# Shaping a minibinder for the endoribonuclease YbeY

The binder covers a surface of Bdellovibrionota YbeY where exposed strands lie between helices and loops. Aromatic and other nonpolar side chains mix there with polar and charged ones.

Target sequence: MISDMQMDTIASKTSKTLLNFNASVKLSASEKNRLKKAIVAALDVCGEFALKNGKRHGLGLSGVSSLQLSMNLCGTAKIKSLNSNWRNKDYATDVLSFPVHDDLRGNDFPLPPDLELGDLFVCHQIAIKQAKEYEVTWEQEIVHLYIHGFLHLLGFDHELSHEEEVIMQKHEQNLVKKAYQLIGWGKNG

Starting binder, 66 residues: MTKIRIWPSRKKPGYYDVLIIEYFINDDGDVDLDPEFLPDITEEELEEILKKYPDADVLRVSRSAP

Folding the sequences together gives this model.
Amino acid sequence: MISDMQMDTIASKTSKTLLNFNASVKLSASEKNRLKKAIVAALDVCGEFALKNGKRHGLGLSGVSSLQLSMNLCGTAKIKSLNSNWRNKDYATDVLSFPVHDDLRGNDFPLPPDLELGDLFVCHQIAIKQAKEYEVTWEQEIVHLYIHGFLHLLGFDHELSHEEEVIMQKHEQNLVKKAYQLIGWGKNG
Amino acid sequence: MTKIRIWPSRKKPGYYDVLIIEYFINDDGDVDLDPEFLPDITEEELEEILKKYPDADVLRVSRSAP
């Protein structure tokens, strides 16, 4: 039965990326439609970053022609449980990444042409709270958290050092800016 | 439907870290999910998990040496 469910699949327009999207929180049809459009822009800029320009960013993705990953939008309790066991922290966080690959930076192993990147879990309630604090829409904050999680799936990790923090923050900010521009959101997001 | 992702444990050589995601239809008729992460499990415990979810979408992941 569940294998016959219509899981939301969101395809990028230009970057050969396929996102399996699941929301365990209720979204109206208009909310879902707005979010899907925003996610397409994020898929496009992130896929270009990895597939077209990946070598420039140190990624070893030779032979990879497409990307696949999952994003799960869920509540505080589910995120807190995952974070407690995964990061040994007893609190909810905004996004958790479960990469299939340790670190694609400097990778010299052959990879399949259709590459699975892993799973993202995003806390809906924290995204709403952060959107209010940052004075952005919750859809904008979801895009930001997707981009953050996407970079983790590639092996970037801001917690490794100050240098890694600077590298990841620079990519994140650039990708968010590009995604917002592609959608036409606000003035300078 | 159940998705299972299996990594070599970060802490214990010969052990595993396992992500289990169960997708189900909730009381409102919507798709929902129940994720669980199990760090540092034995090969025997992993075998029991795989027996419990014989139709799961399973992926075993390799890790680079530290």

All structures and outcomes here are computed, and none has been confirmed by experiment. Each design edits the binder and is compared with the reference, the best design up to that point.

## 1. Leu19Tyr and Asp32Asn

What do Leu19Tyr and Asp32Asn do together? They are predicted to be very harmful, and the starting binder remains the reference. Binder Leu19 normally rests against target Phe98 and Phe121, while Asp32 forms a salt bridge with target Lys78. The edited binder has no reliable placement, so the contacts cannot show whether added bulk or lost charge is responsible.

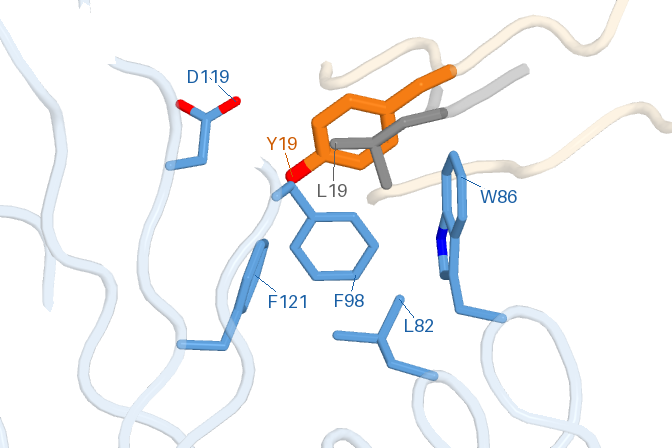
Leu19Tyr near target Phe98 and Phe121, with the old side chain gray, the new one orange and target residues blue. In every panel, a dashed line is a polar contact in that particular model; the text follows the consensus of the predictions, so the two can differ.

## 2. Tyr23Phe and Pro35Ala

How do Tyr23Phe and Pro35Ala fare? The pair is predicted to impair binding and is dropped. Phe23, in the binder's second strand, still meets target Met7 and Asn22 but lacks the hydroxyl that bonded to Asn72. Ala35, in the third strand, keeps target Leu82 and Phe121 but no longer reaches Lys78. Either loss could matter.

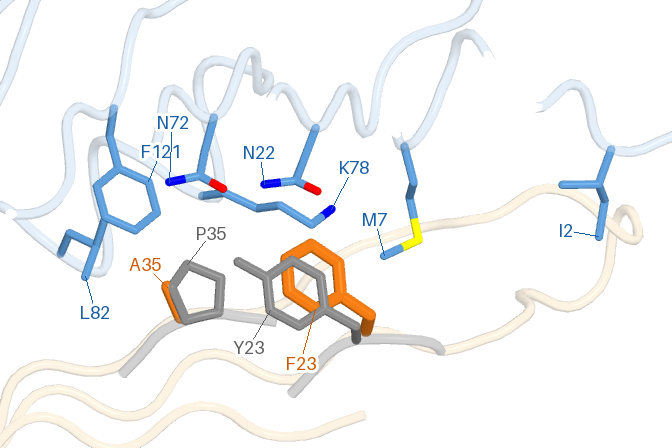
Tyr23Phe and Pro35Ala with target Met7, Asn22, Asn72, Lys78, Leu82 and Phe121.

## 3. Trp7Tyr

What follows from Trp7Tyr in the first strand? It is predicted to improve binding, and this design becomes the reference. Tyrosine, like tryptophan, lies against target Phe98 and hydrogen-bonds to the Pro99 backbone. Nearby, binder Ser62 gains a hydrogen bond to target Asp102 while binder Arg63 loses its salt bridge there. The smaller ring may fit more easily, but the contacts offer no clear explanation.

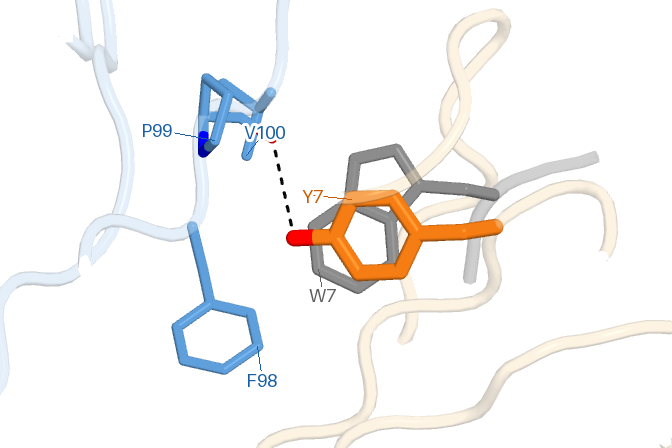
Trp7Tyr beside target Phe98, Pro99 and Val100.

## 4. Leu19Phe and Arg63His

What happens with Leu19Phe and Arg63His? The design is predicted to bind much more weakly and is set aside. Binder position 19 extends its contact from target Phe98 to Leu82 and Phe121, and His63 hydrogen-bonds to the target backbone from Val100 to Asp102. However, binder Tyr7 leaves target Phe98, and Ser62 loses its bond to Asp102. The new contacts may come at the expense of the surrounding fit.

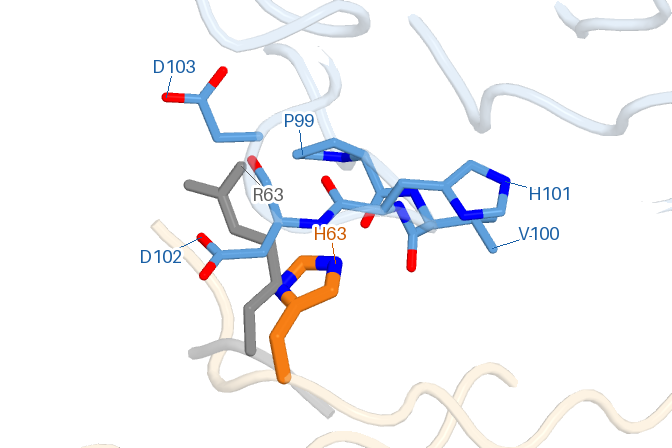
Arg63His along the target stretch from Pro99 to Asp103.

## 5. Ile21Trp and Ala65Val

Do Ile21Trp and Ala65Val change the picture? They are predicted to be very harmful, so neither is kept. Binder Ile21 touches target Phe121, and tryptophan also reaches Asp119 and bonds to Asn72. Near the binder's end, Val65 trades target Trp86 for Phe98. Binder Lys3 loses its hydrogen bond to target Ser70 and its salt bridge with Asp119, which suggests that the large ring crowds it out.

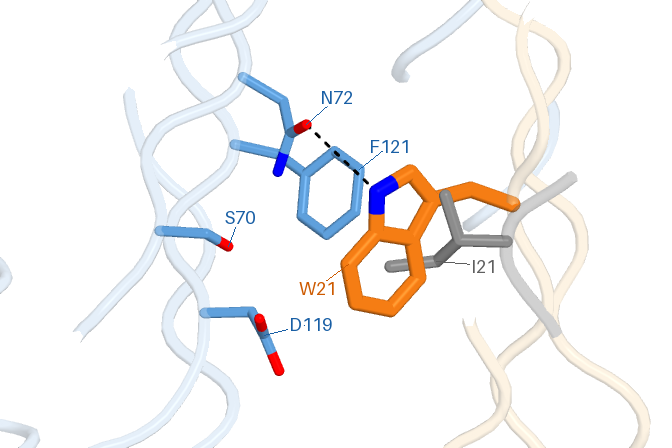
Ile21Trp among target Ser70, Asn72, Asp119 and Phe121.

## 6. Asp32Asn

What does Asp32Asn do alone? It is predicted to impair binding severely, and the reference stands. Asparagine has nearly the shape of aspartate and still touches target Ser24, but without a charge it cannot keep the salt bridge to target Lys78. That loss is the likely cause, and it may also have contributed in design 1.

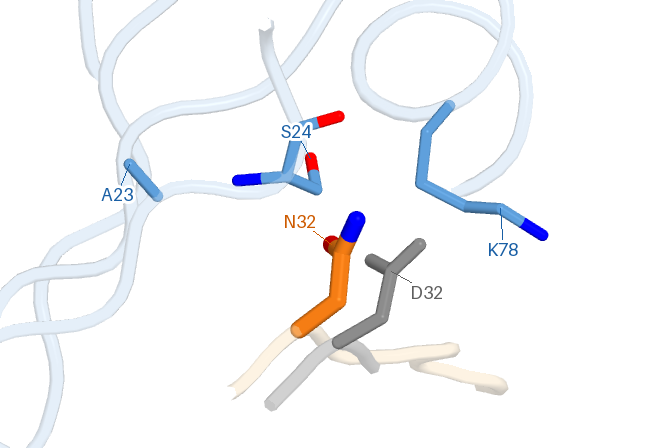
Asp32Asn beside target Ala23, Ser24 and Lys78.

## 7. Val31Leu

How does Val31Leu fare in the third strand? It is predicted to be harmful and is not adopted. Valine contacts target Met5 and Met7, whereas the longer leucine meets Ile2, Gln6, Met7 and Asn22. Binder Tyr23 and Ile25 also lose target Met5, so the cost may lie in rearranging the target's N-terminal segment.

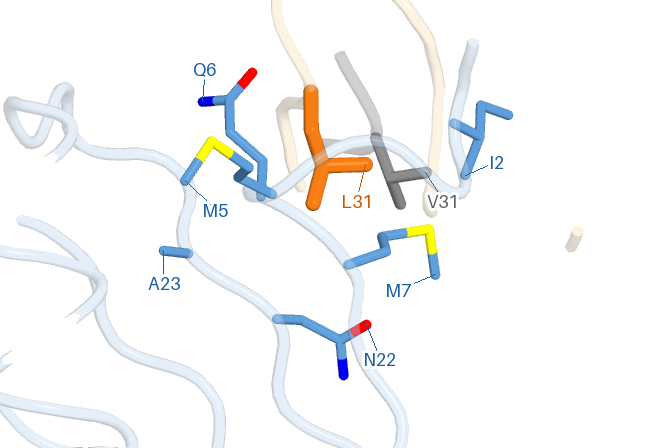
Val31Leu with target Ile2, Met5, Gln6, Met7 and Asn22.

## 8. Tyr23His and Phe24Trp

What comes of Tyr23His and Phe24Trp? Together they are predicted to be very harmful, leaving the reference unchanged. Binder Tyr23 had nestled against target Met5, Met7 and Asn22, while Phe24 only grazed Met5. A smaller, more polar ring at 23 may suit those methionines poorly, but the modelled complex is too uncertain to assign blame.

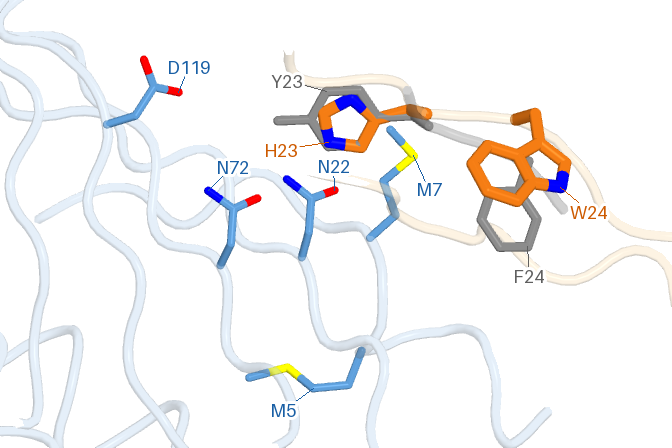
Tyr23His and Phe24Trp near target Met5, Met7, Asn22 and Asn72.

## 9. Arg10Leu and Ser62Trp

What about two loop edits, Arg10Leu and Ser62Trp? This design is predicted to bind more weakly and is discarded. Binder Arg10 had brushed target Trp86, and Ser62 had hydrogen-bonded to target Asp102. Neither replacement finds a stable partner, so the design appears to give up polar interactions without gaining a nonpolar fit at either position.

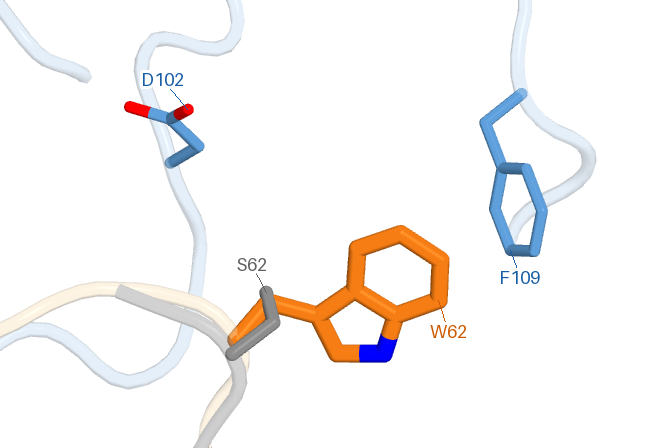
Ser62Trp near target Asp102 and Phe109.

## 10. Leu33Glu

What is the effect of Leu33Glu in the third strand? It is predicted to impair binding, so leucine stays. Glutamate keeps the binder's backbone hydrogen bond to target Lys78, adds a salt bridge with it, and bonds to target Asn22 and Ser24. It gives up leucine's close fit against target Asn72. The new polar bonds may not repay the cost of pulling a charge out of water.

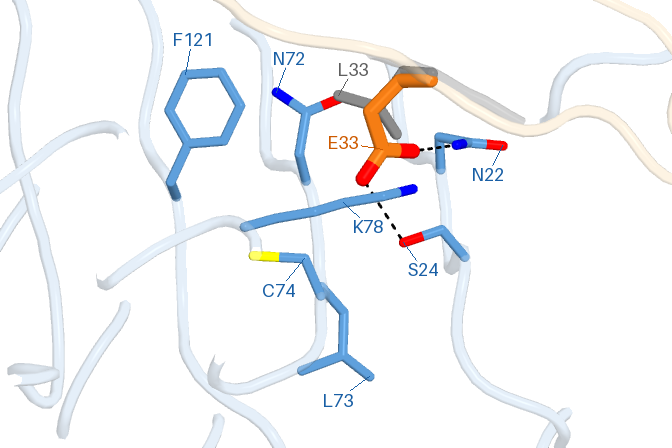
Leu33Glu among target Asn22, Ser24, Asn72 and Lys78.

## 11. Leu33Phe and Ala65Leu

How do Leu33Phe and Ala65Leu compare? The design is predicted to bind more tightly and becomes the reference. Where Leu33 leaned on target Asn72, phenylalanine spreads across Asn22 to Ser24, Asn72 to Cys74, and Phe121, and the backbone bond to Lys78 survives. Binder Leu65 adds target Phe98 to alanine's contact with Trp86. Both plausibly bury more nonpolar surface, though their shares cannot be separated.

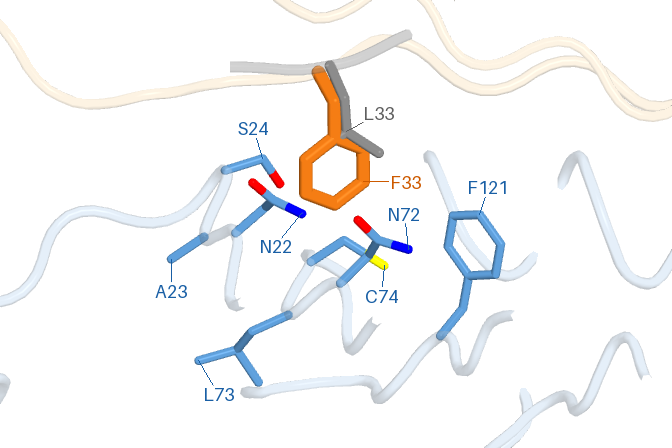
Leu33Phe with target Asn22, Ser24, Asn72, Cys74 and Phe121.

## 12. Asp32Gln

Where does Asp32Gln lead? It is predicted to be harmful and is not carried forward. Glutamine keeps contact with target Ser24 but loses the salt bridge to target Lys78, just as asparagine did. The agreement between two neutral amides of different lengths points to charge as the feature that matters.

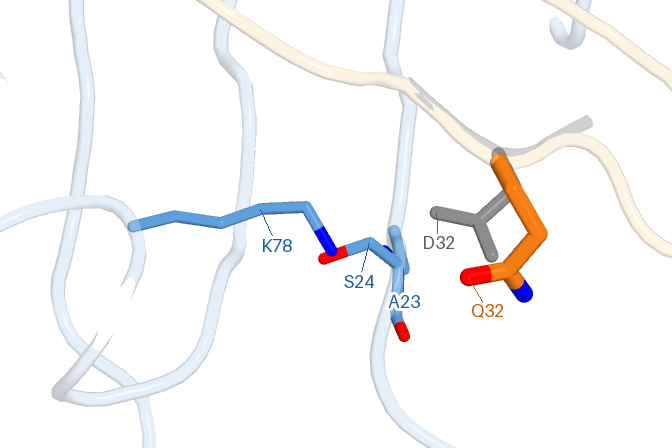
Asp32Gln beside target Ala23, Ser24 and Lys78.

## 13. Lys11Glu

Does Lys11Glu matter? It is predicted to be harmless but brings no gain, so the reference keeps lysine. Neither side chain has a lasting target contact from this binder loop, which probably explains why reversing the charge is tolerated. Neighboring Arg10 stops resting on target Trp86 at no evident cost.

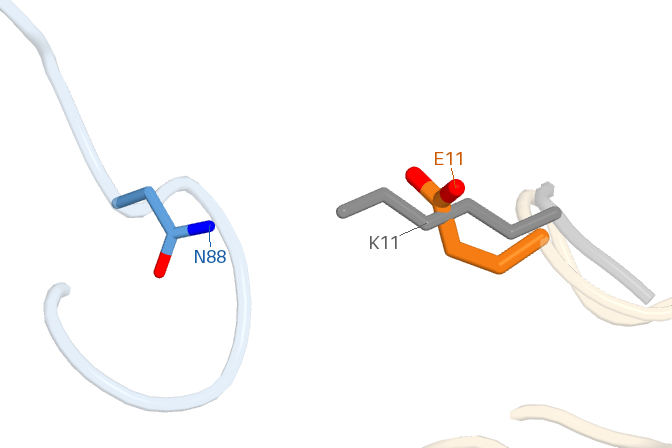
Lys11Glu near target Asn88.

## 14. Val31Leu and Arg63Ala

What do Val31Leu and Arg63Ala yield together? The pair is predicted to be helpful, and both edits enter the reference. Binder Val31 now has only glancing contacts, whereas leucine settles against target Met5 and Asn22, and binder Tyr23 regains Met5. Ala63 gives up arginine's contacts with target His101 but still touches Asp102. Val31Leu alone was predicted to be harmful in design 7, so the gain may come from Arg63Ala, from the changed surroundings that include Phe33, or from both.

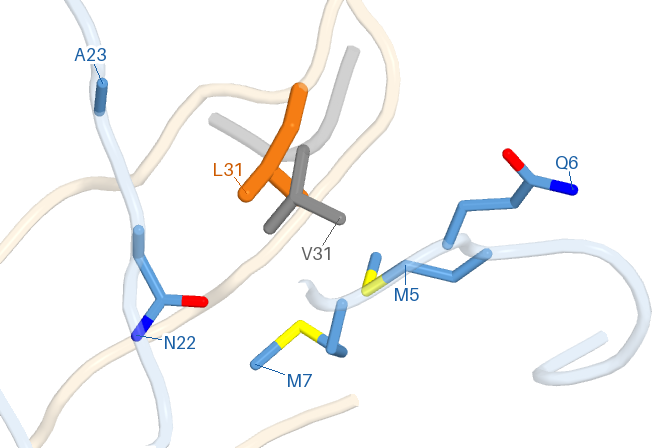
Val31Leu with target Met5, Gln6, Met7, Asn22 and Ala23.

## 15. Tyr7Lys and Tyr23Gln

What results from Tyr7Lys and Tyr23Gln? They are predicted to impair binding sharply and are dropped. Binder Lys7 keeps the bond to the target's Pro99 backbone, touches Phe98 and adds a salt bridge with Asp102. Gln23 loses target Met5 and the hydrogen bond to Asn72, and only skims Met7 and Asn22. Binder Ile25 and Leu31 lose contacts too, so the missing ring at 23 is the likelier cause, though it is not tested alone.

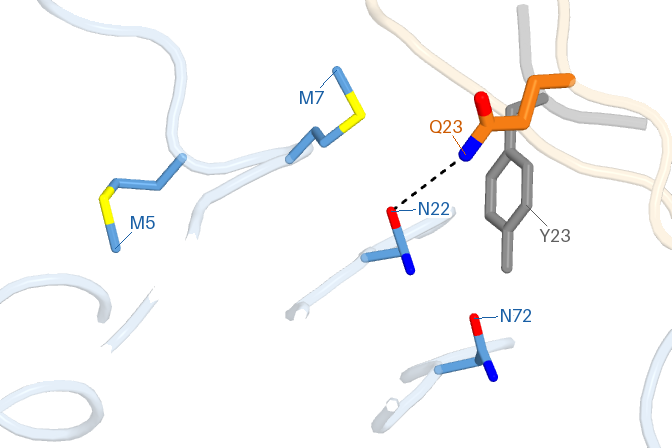
Tyr23Gln near target Met5, Met7, Asn22 and Asn72.

## 16. Tyr7Ala and Leu19Glu

How does the binder respond to Tyr7Ala and Leu19Glu? It is predicted to bind far more weakly, and the reference holds. Alanine lacks the hydroxyl with which Tyr7 reached the target's Pro99 backbone, and glutamate puts a charge where Leu19 met target Phe98 and Phe121. Both changes look unfavorable, but no dependable binding arrangement emerges to distinguish them.

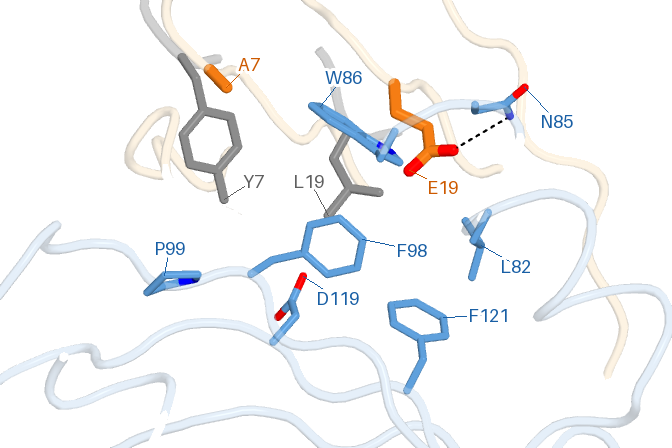
Leu19Glu and Tyr7Ala near target Phe98, Pro99 and Phe121.

## What this target wants

Design 14 is the best overall and is predicted to bind much more tightly than the starting binder. It carries Trp7Tyr, Val31Leu, Leu33Phe, Arg63Ala and Ala65Leu.

Final binder: MTKIRIYPSRKKPGYYDVLIIEYFINDDGDLDFDPEFLPDITEEELEEILKKYPDADVLRVSASLP

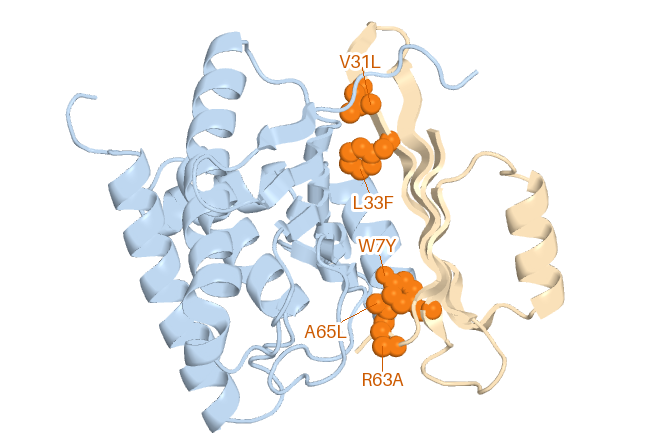
The whole final complex, with the target pale blue, the binder pale orange and side chains that differ from the start as orange spheres.

The predictions favor a negative charge at binder position 32, facing target Lys78, and tyrosine at 7, bonded to the target's Pro99 backbone. They favor a nonpolar side chain at 33, where phenylalanine lies between target Asn22, Asn72 and Phe121.

Evidence from paired edits is less direct. It supports Tyr23, offering a ring to the target's methionines and a hydroxyl to Asn72, and the moderately sized Leu19, Ile21 and Pro35 around target Phe121. Binder Leu65 suits target Trp86 and Phe98, while the value of Leu31 appears to depend on the rest of the design.

The predictions argue against neutral amides at 32 and glutamate at 33 and, more tentatively, against large rings at 19 or 21, a charge at 19, or replacing Tyr23. They favor a fit that preserves neighboring interactions over simply adding contacts.